Side-chain swaps in a nanobody designed against immunity protein 8

The target was immunity protein 8 of a Burkholderiaceae polymorphic toxin system.

Target sequence: MKAEIKSLHSLQLEDRLINYQPDDVSNFGTWIRAHIGPQGEAGSEAFDIEVCTPDWLKSQCAIEGPMWGRHMLIVEAYDYEAIKAVIERYVATCHGDDWAVIAAKLSRMGAWEFEDYQGR

Starting nanobody binder, numbered sequentially along the chain: EVQLVESGGGLVEAGGSLRLSCVASGLTFGLQAMAWFRQVPGQEREFVSHIWRSGIEIYYADSVKGRFTISRDNAKNAMYLQMNELKPDDTAVYYCAASYRPLPYAMWRRANLFWGQGTQVTVSS

Predicted complex (target, then binder):
């Protein structure tokens, strides 16, 4: 079984990621929602990725103190095609016997909507 | 430093309603996200709902979706939770949480948060 990106969205816009543009491409932080599911099958689950720049991270740490860096994609500047390509490359390496195995691998890249969820 | 104070808890019969309030004070400039959690003694805190400062991103846990409505008044630094069709399983201490960073649902457990002291909600059968 292989994983496939079904869509990429901007949480800030509540729209497709291709329509998102930060005010400053070299100083930003924003959440991307990747809908990822089994290749060739309907359905997907959400994996959220915080895409950000080093300057933004410095500013955020000054405001809120230490930050855990899990589920972050750190870039020099905002570039939709470059960001999409990096996400696609990681997703393409996620193989497994069933979806639970694949979702666990994907959760290393993005905050999985069911990660540590108490409803299990 | 931000301080959060919850109110509006109490005893209610099943099927009833309550409205919780959380008022932020102190260094409230820049608070980007607020959330409700609840906790039953002996269990971990459970995420209930969040709302971002923009009002654009609102999320509900499956157990409360359709029954609870979150809202926010940024001018008053206040967040509200309207709880309808209450069930005995909704009995818990309800906590307000806040962050200077917008947070998607999955990240609330991993962020540095400001917490209130909690307000008790008891739903009798």
């Amino acid at each position: 079984m292989k994983a496939e990106i079904k869509s990429l969205h901007s949480l800030q816009l509540e729209d497709r990621l291709i329509n998102y543009q930060p005010d400053d491409v070299s100083n930003f932080g924003t959440w991307i929602r990747a809908h990822i599911g089994p290749q060739g099958e309907a359905g997907s689950e959400a994996f959220d990725i915080e895409v950000c720049t080093p300057d933004w991270l410095k500013s955020q740490c000054a405001i809120e103190g230490p930050m855990w860096g899990r589920h972050m994609l750190i870039v020099e500047a905002y570039d939709y095609e470059a960001i999409k390509a990096v996400i696609e490359r990681y997703v393409a390496t996620c193989h497994g016997d069933d979806w639970a195995v694949i979702a666990a691998k994907l959760s290393r890249m993005g905050a999985w909507e069911f990660e540590d969820y108490q409803g299990r | 430093e931000v301080q959060l104070v919850e109110s509006g808890g109490g005893l209610v019969e099943a099927g009833g309603s309550l409205r919780l309030s959380c008022v932020a004070s102190g260094l409230t400039f820049g608070l980007q996200a607020m959330a409700w959690f609840r906790q039953v003694p002996g269990q971990e805190r459970e995420f209930v709902s969040h709302i971002w400062r923009s009002g654009i991103e609102i999320y509900y846990a499956d157990s409360v979706k359709g029954r609870f409505t979150i809202s926010r008044d940024n001018a008053k630094n206040a967040m509200y939770l309207q709880m309808n069709e209450l069930k005995p399983d909704d009995t818990a201490v309800y906590y307000c949480a806040a962050s200077y960073r917008p947070l998607p649902y999955a990240m609330w457990r991993r962020a540095n948060l400001f917490w209130g002291q909690g307000t008790q909600v008891t739903v009798s059968s």

All structures and outcomes below are model predictions, plausible but never measured.

With Y59→R in the binder's CDR2, predicted affinity stayed about where it was. Y59 had made no lasting contact, and the arginine only grazed target E113, apparently too lightly for their opposite charges to help. The starting sequence remained the working design.

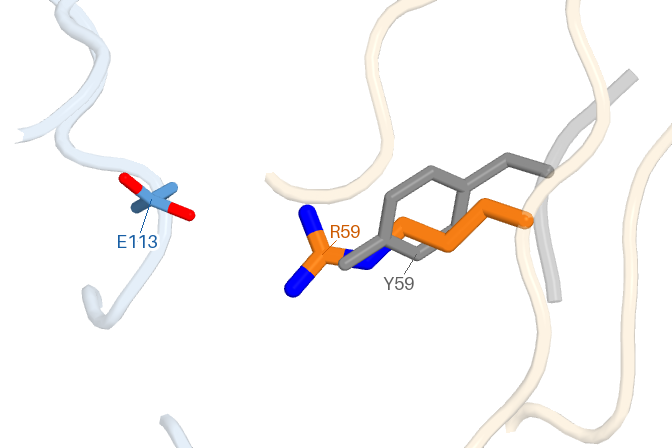
Y59→R beside target E113, with the old side chain in gray, the new one in orange and target residues in blue. Each close-up shows one of several predicted models, with close polar atoms joined by dashes; the text counts only contacts that most of the models share.

Y100→F in CDR3 improved predicted binding over the working design. The phenylalanine kept the tyrosine's contact with target I63, also lay against E64, and hydrogen-bonded to Q60 through its backbone. Binder F29 in CDR1 reached I63 as well. Removing the hydroxyl may have let the ring settle more closely against this helix. The swap was carried forward.

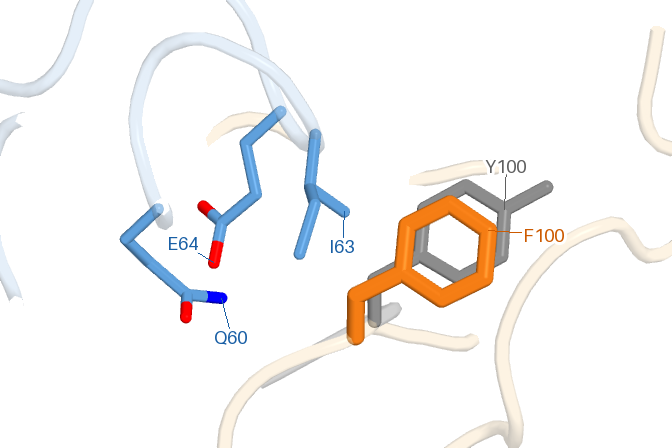
Y100→F with target Q60, I63 and E64.

The predicted consequence of I56→K + P104→S + A106→E + M107→L was greatly weakened binding. The model could not place the variant reliably, and it was dropped. In the binder's CDR3, P104 had rested against target W31 and D48, A106 against A111, and M107 against W31 and A111, while I56 in CDR2 had touched target E14. Disturbing the nonpolar CDR3 cluster was a plausible cause, although no single swap could be blamed.

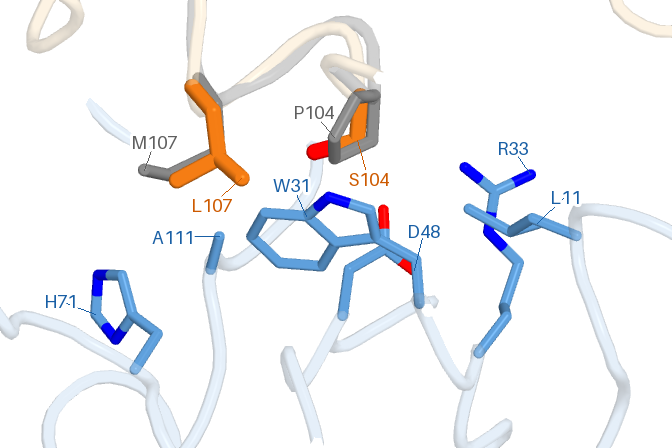
P104→S and M107→L laid onto the earlier pose, with target residues including W31, D48 and A111.

When I56→K + Y59→R + P102→A + R110→F were made, the binder was predicted to bind far better. In CDR2, K56 left target E14 to lie against L11 and hydrogen-bond to the L13 backbone, and R59 bonded to the target's E113 backbone. Binder W52, S54 and E57 gained contacts around target L11 and Q12, and E57 no longer sat near the like-charged E14. In CDR3, A102 kept the backbone bond to target W31 and also touched Q12.

Binder F110 gave up the arginine's salt bridges to target E115 and D116, but lay against W68 and R70 without the repulsion between two arginines. Binder F100 lost its bond to target Q60, and binder A106 its contact with target A111. The gain could not be assigned to one swap, and all four entered the working design.

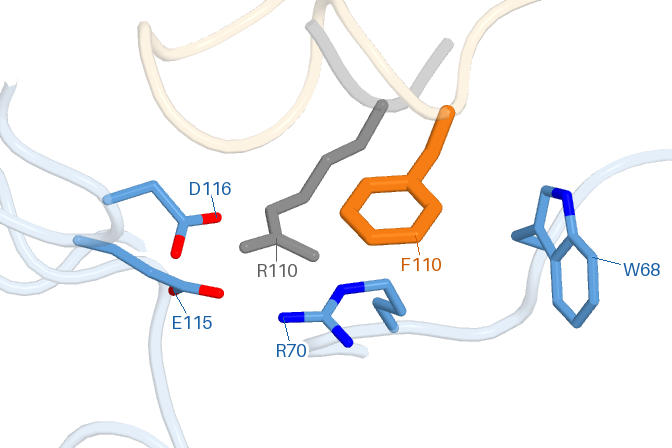
R110→F with target W68, R70, E115 and D116.

Once S99→R was introduced in CDR3, the binder was expected to bind much more loosely. The serine had only brushed target E64, and the variant had no dependable placement. Although its charge complemented E64, arginine may have been too bulky here. S99 was retained.

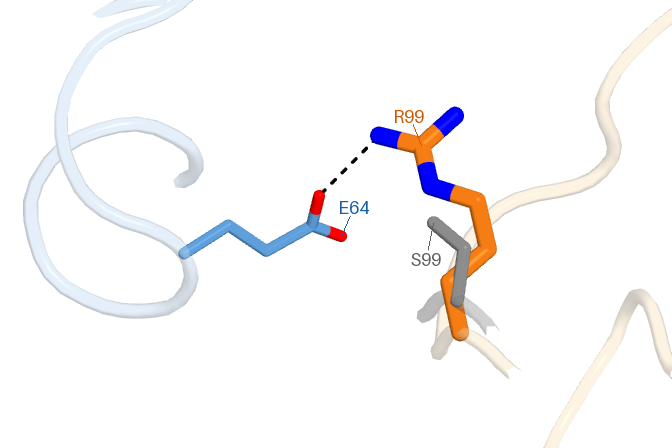
S99→R with target E64.

According to the model, K56→F in CDR2 compromised binding. The ring lay against target E14, losing the lysine's contact with L11 and its bond to the L13 backbone, which a phenyl group cannot make. Binder W52 also left target Q12, and binder S54 and E57 left L11, suggesting that the lysine helped seat the whole loop. K56 stayed.

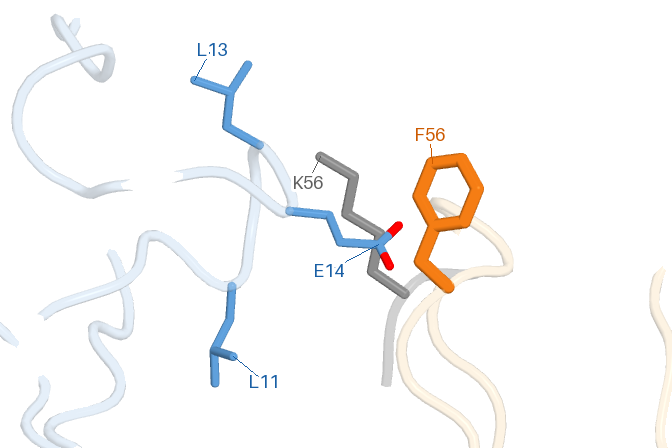
K56→F with target L11, L13 and E14.

With L103→P in CDR3, predicted affinity fell sharply. The leucine had no consistent target contact, so lost contacts did not explain why the variant could not be positioned reliably. A proline directly before binder P104 may have distorted the loop facing target W31. The swap was discarded.

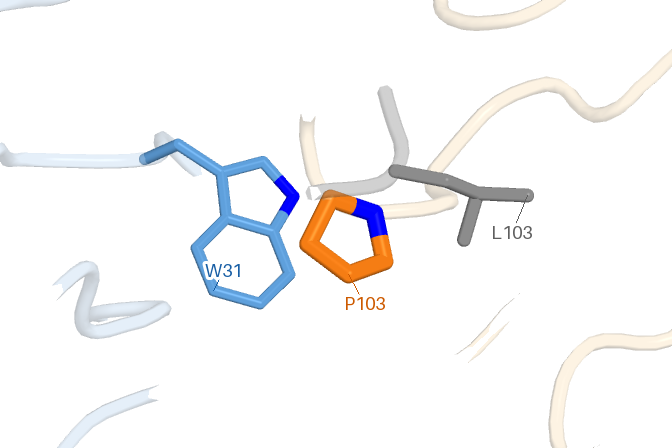
L103→P near target W31.

R59→Y + M107→R + R109→E + F110→L left predicted binding far below that of the working design. No trustworthy complex emerged, and the variant was set aside. The swaps removed binder R59's bond to the target E113 backbone and, in CDR3, replaced M107 against target W31 and R70, R109 paired with target D116, and F110 against target W68 and R70. In the old pose, R107 and E109 would each have faced a like charge, though their effects were not isolated.

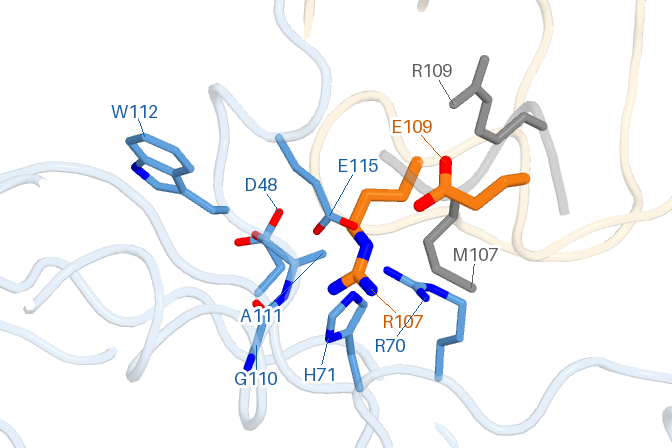
M107→R and R109→E laid onto the earlier pose, with target residues including D48, R70 and E115.

The computed consequence of A111→G in the binder's CDR3 was strengthened binding. Neither residue made steady contact with the target, but the adjacent binder N112 gained a hydrogen bond to target E64. Glycine's backbone freedom may have allowed its neighbour to turn into position. This variant became the working design.

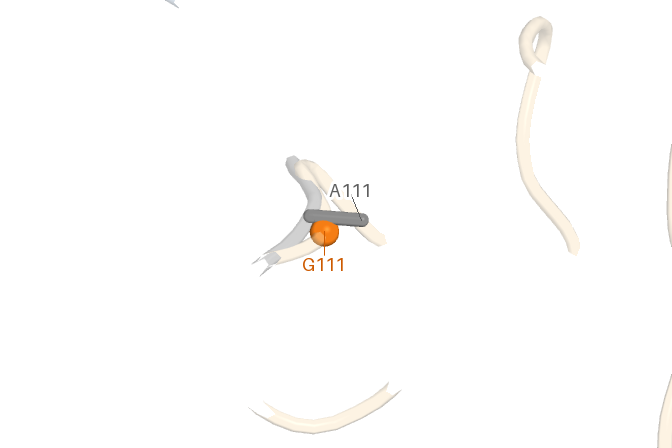
A111→G in the binder, with no target residue close enough to be drawn.

When W52→F + K56→R + F100→Q + A106→H were made, the binder was predicted to bind far worse. In CDR2, the smaller F52 kept target L11 and Q12 but lost W31, while R56 kept the L13 backbone bond but moved from L11 toward E14. In CDR3, Q100 still touched target I63 but lacked the bond to Q60 that F100 had by then regained. Binder M107 left target R70, and binder N112 lost a bond to target E64. New bonds from binder H106 to the backbone of target W112, E113 and E115 evidently did not compensate. None of the swaps was kept.

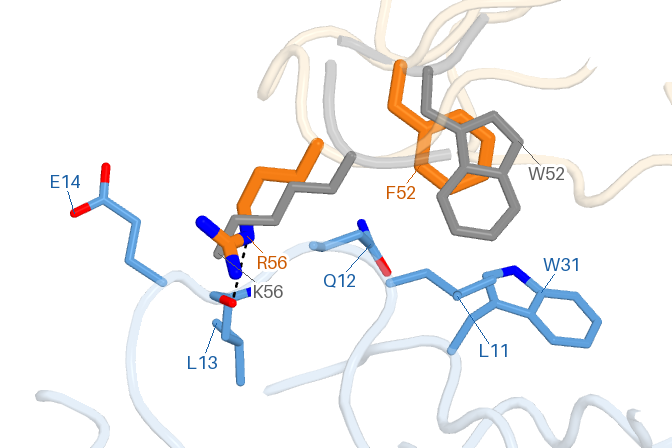
K56→R and W52→F with target L11, Q12, L13, E14 and W31.

Once P104→Y was introduced in CDR3, the binder was expected to hold the target much more loosely. The compact proline had nestled against target W31, D48 and A111, whereas the model found no convincing fit for the variant. Tyrosine probably crowded this site and removed a constraint on the loop. P104 remained.

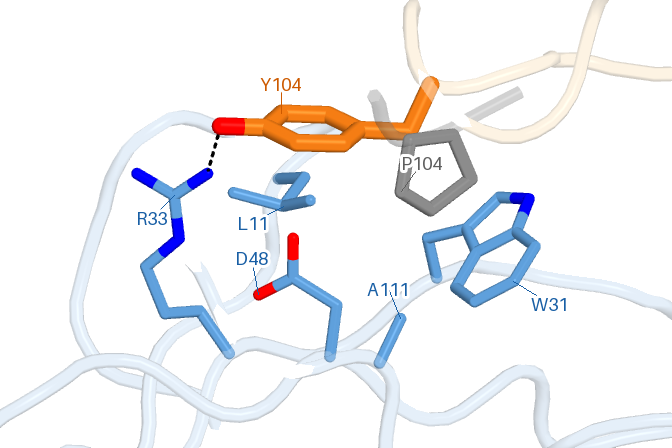
P104→Y with target L11, W31, R33, D48 and A111.

F29→I + K56→A + E57→Q + F100→Y appeared in the model to impair binding. Binder I29 and Y100 preserved the contacts at the target's I63 helix, so the cost more likely arose in CDR2. There A56 lost the bond to the target L13 backbone, and neutral Q57 traded a salt bridge with target R33 for hydrogen bonds to L11 and E14. Binder S54 lost target L11 and Q12, and binder W52 also left Q12. The working design was unchanged.

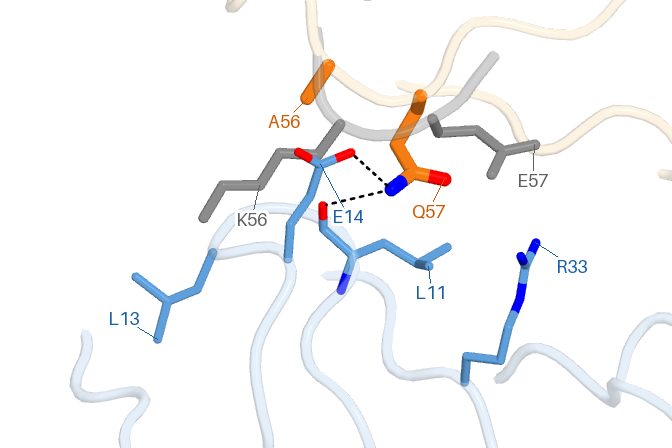
E57→Q and K56→A with target L11, L13, E14 and R33.

With F29→V + K56→M + R101→K + R109→N, predicted affinity dropped steeply. The shorter binder V29 no longer reached target I63, and neutral N109 lost the salt bridge to target D116. Binder M56, lacking an amine, lay against target E14, and CDR2 again shed contacts with L11 and Q12. Binder K101 kept the salt bridge to target E50. These effects could not be separated, and the variant was dropped.

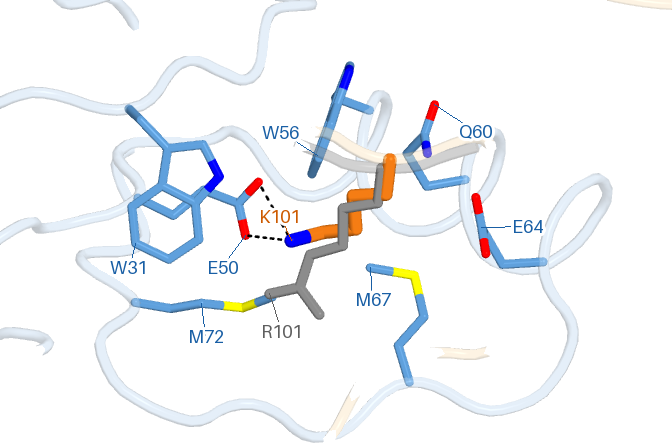
R101→K with target residues including E50, E64 and M67.

F29→K in CDR1 weakened modelled binding relative to the working design. The lysine did not maintain the ring's contact with target I63, consistent with a nonpolar patch being a poor partner for a charged side chain. Binder R101 gained a bond to the target W68 backbone, but binder N112 lost one to target E64. F29 was kept.

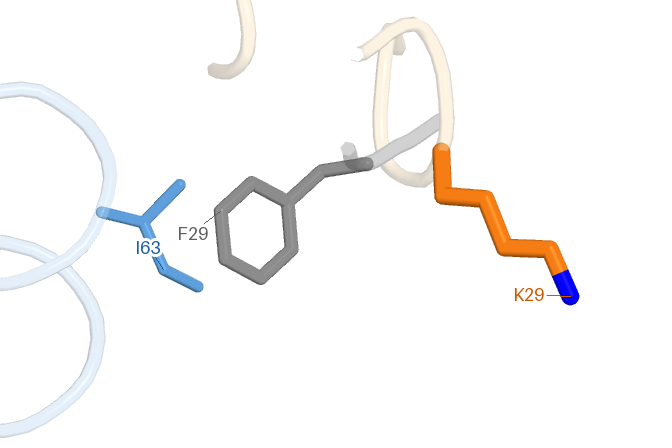
F29→K with target I63.

The predicted consequence of N112→D in the binder's CDR3 was a severe loss of binding. The asparagine had hydrogen-bonded to the target E64 side chain and to the backbone of E64 and P66, whereas the variant could not be placed with confidence. Aspartate lacks the amide's donor hydrogens and would likely be repelled by E64. The swap was rejected.

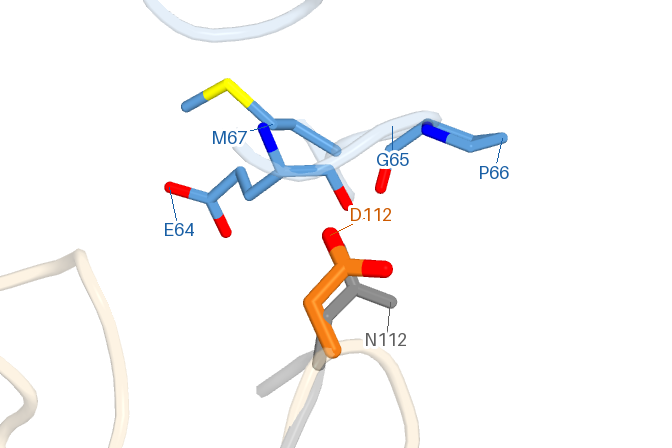
N112→D laid onto the earlier pose, with target E64, G65, P66 and M67.

When R101→K was made alone in CDR3, the binder was predicted to bind far worse. The lysine kept the salt bridge to target E50 but lay against W31 instead of E64 and M67, and the binder shifted on the target. Binder E57 left target L11, and binder N112 lost a bond to target E64. Charge alone seemed insufficient without arginine's reach and flat guanidinium group, and R101 stayed.

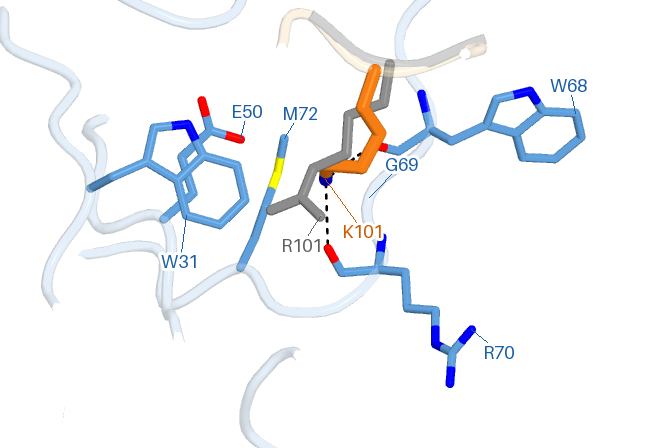
R101→K with the old binder laid onto the new pose, showing target residues including W31, E50 and W68.

Once F110→G was introduced in CDR3, the binder was expected to bind much less tightly. Glycine left no side chain to cover target W68 and R70, and the model gave no reliable arrangement. Consecutive glycines at binder positions 110 and 111 may also have loosened the loop. The variant was discarded.

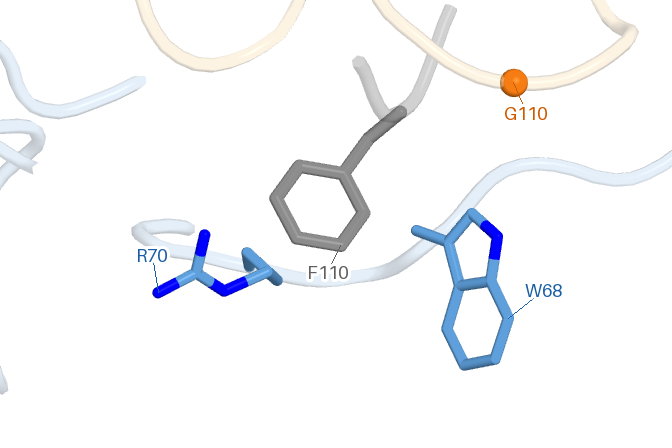
F110→G laid onto the earlier pose, with target W68 and R70.

According to the model, F110→W was roughly neutral for binding. The indole covered target W68 and R70 as the phenyl ring had, while binder E57 lost its contact with target L11. The site seemed to accept either aromatic ring without rewarding extra size, and F110 was retained.

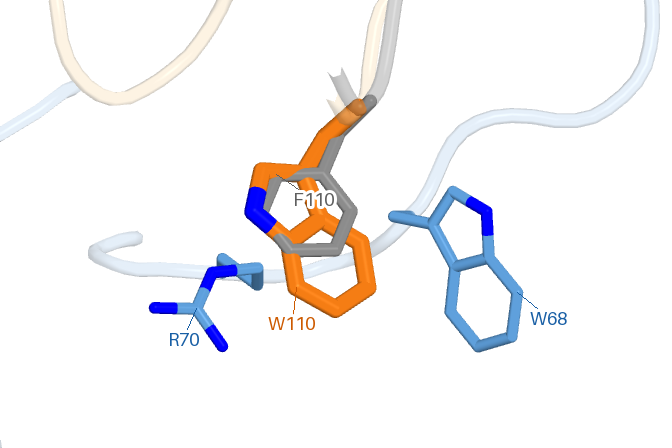
F110→W with target W68 and R70.

The best design carried I56→K + Y59→R + Y100→F + P102→A + R110→F + A111→G. It was predicted to bind far better than the starting nanobody, with a confidently modelled interface.

Final binder sequence: EVQLVESGGGLVEAGGSLRLSCVASGLTFGLQAMAWFRQVPGQEREFVSHIWRSGKEIRYADSVKGRFTISRDNAKNAMYLQMNELKPDDTAVYYCAASFRALPYAMWRFGNLFWGQGTQVTVSS

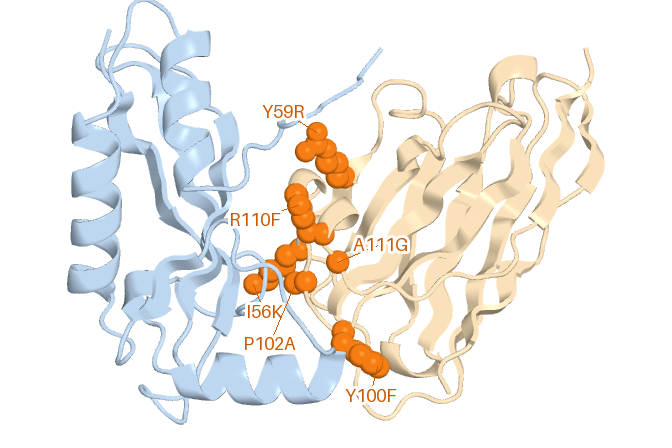
The final complex, with the target in pale blue, the binder in pale orange and the side chains that differ from the start as orange spheres.

The predictions favored a binder whose CDR3 carried most of the interface. They preferred arginine at 101 against target E50, compact proline at 104 against target W31, an aromatic ring at 110 over target W68 and R70, and an amide at 112 bonding to target E64 and P66, preceded by glycine. Phenylalanines at binder 29 and 100 suited target I63. In CDR2, lysine at 56 was favored for reaching the target L13 backbone, apparently helping binder W52, S54 and E57 settle around target L11 and Q12. Binder M107 against target W31 and R109 paired with target D116 also belonged to the interface, but were changed only in combinations.

The predictions argued against bulky swaps at binder 99 and 104, proline at 103, lysine at 29 or 101, nonpolar residues at 56, glycine at 110 and a negative charge at 112.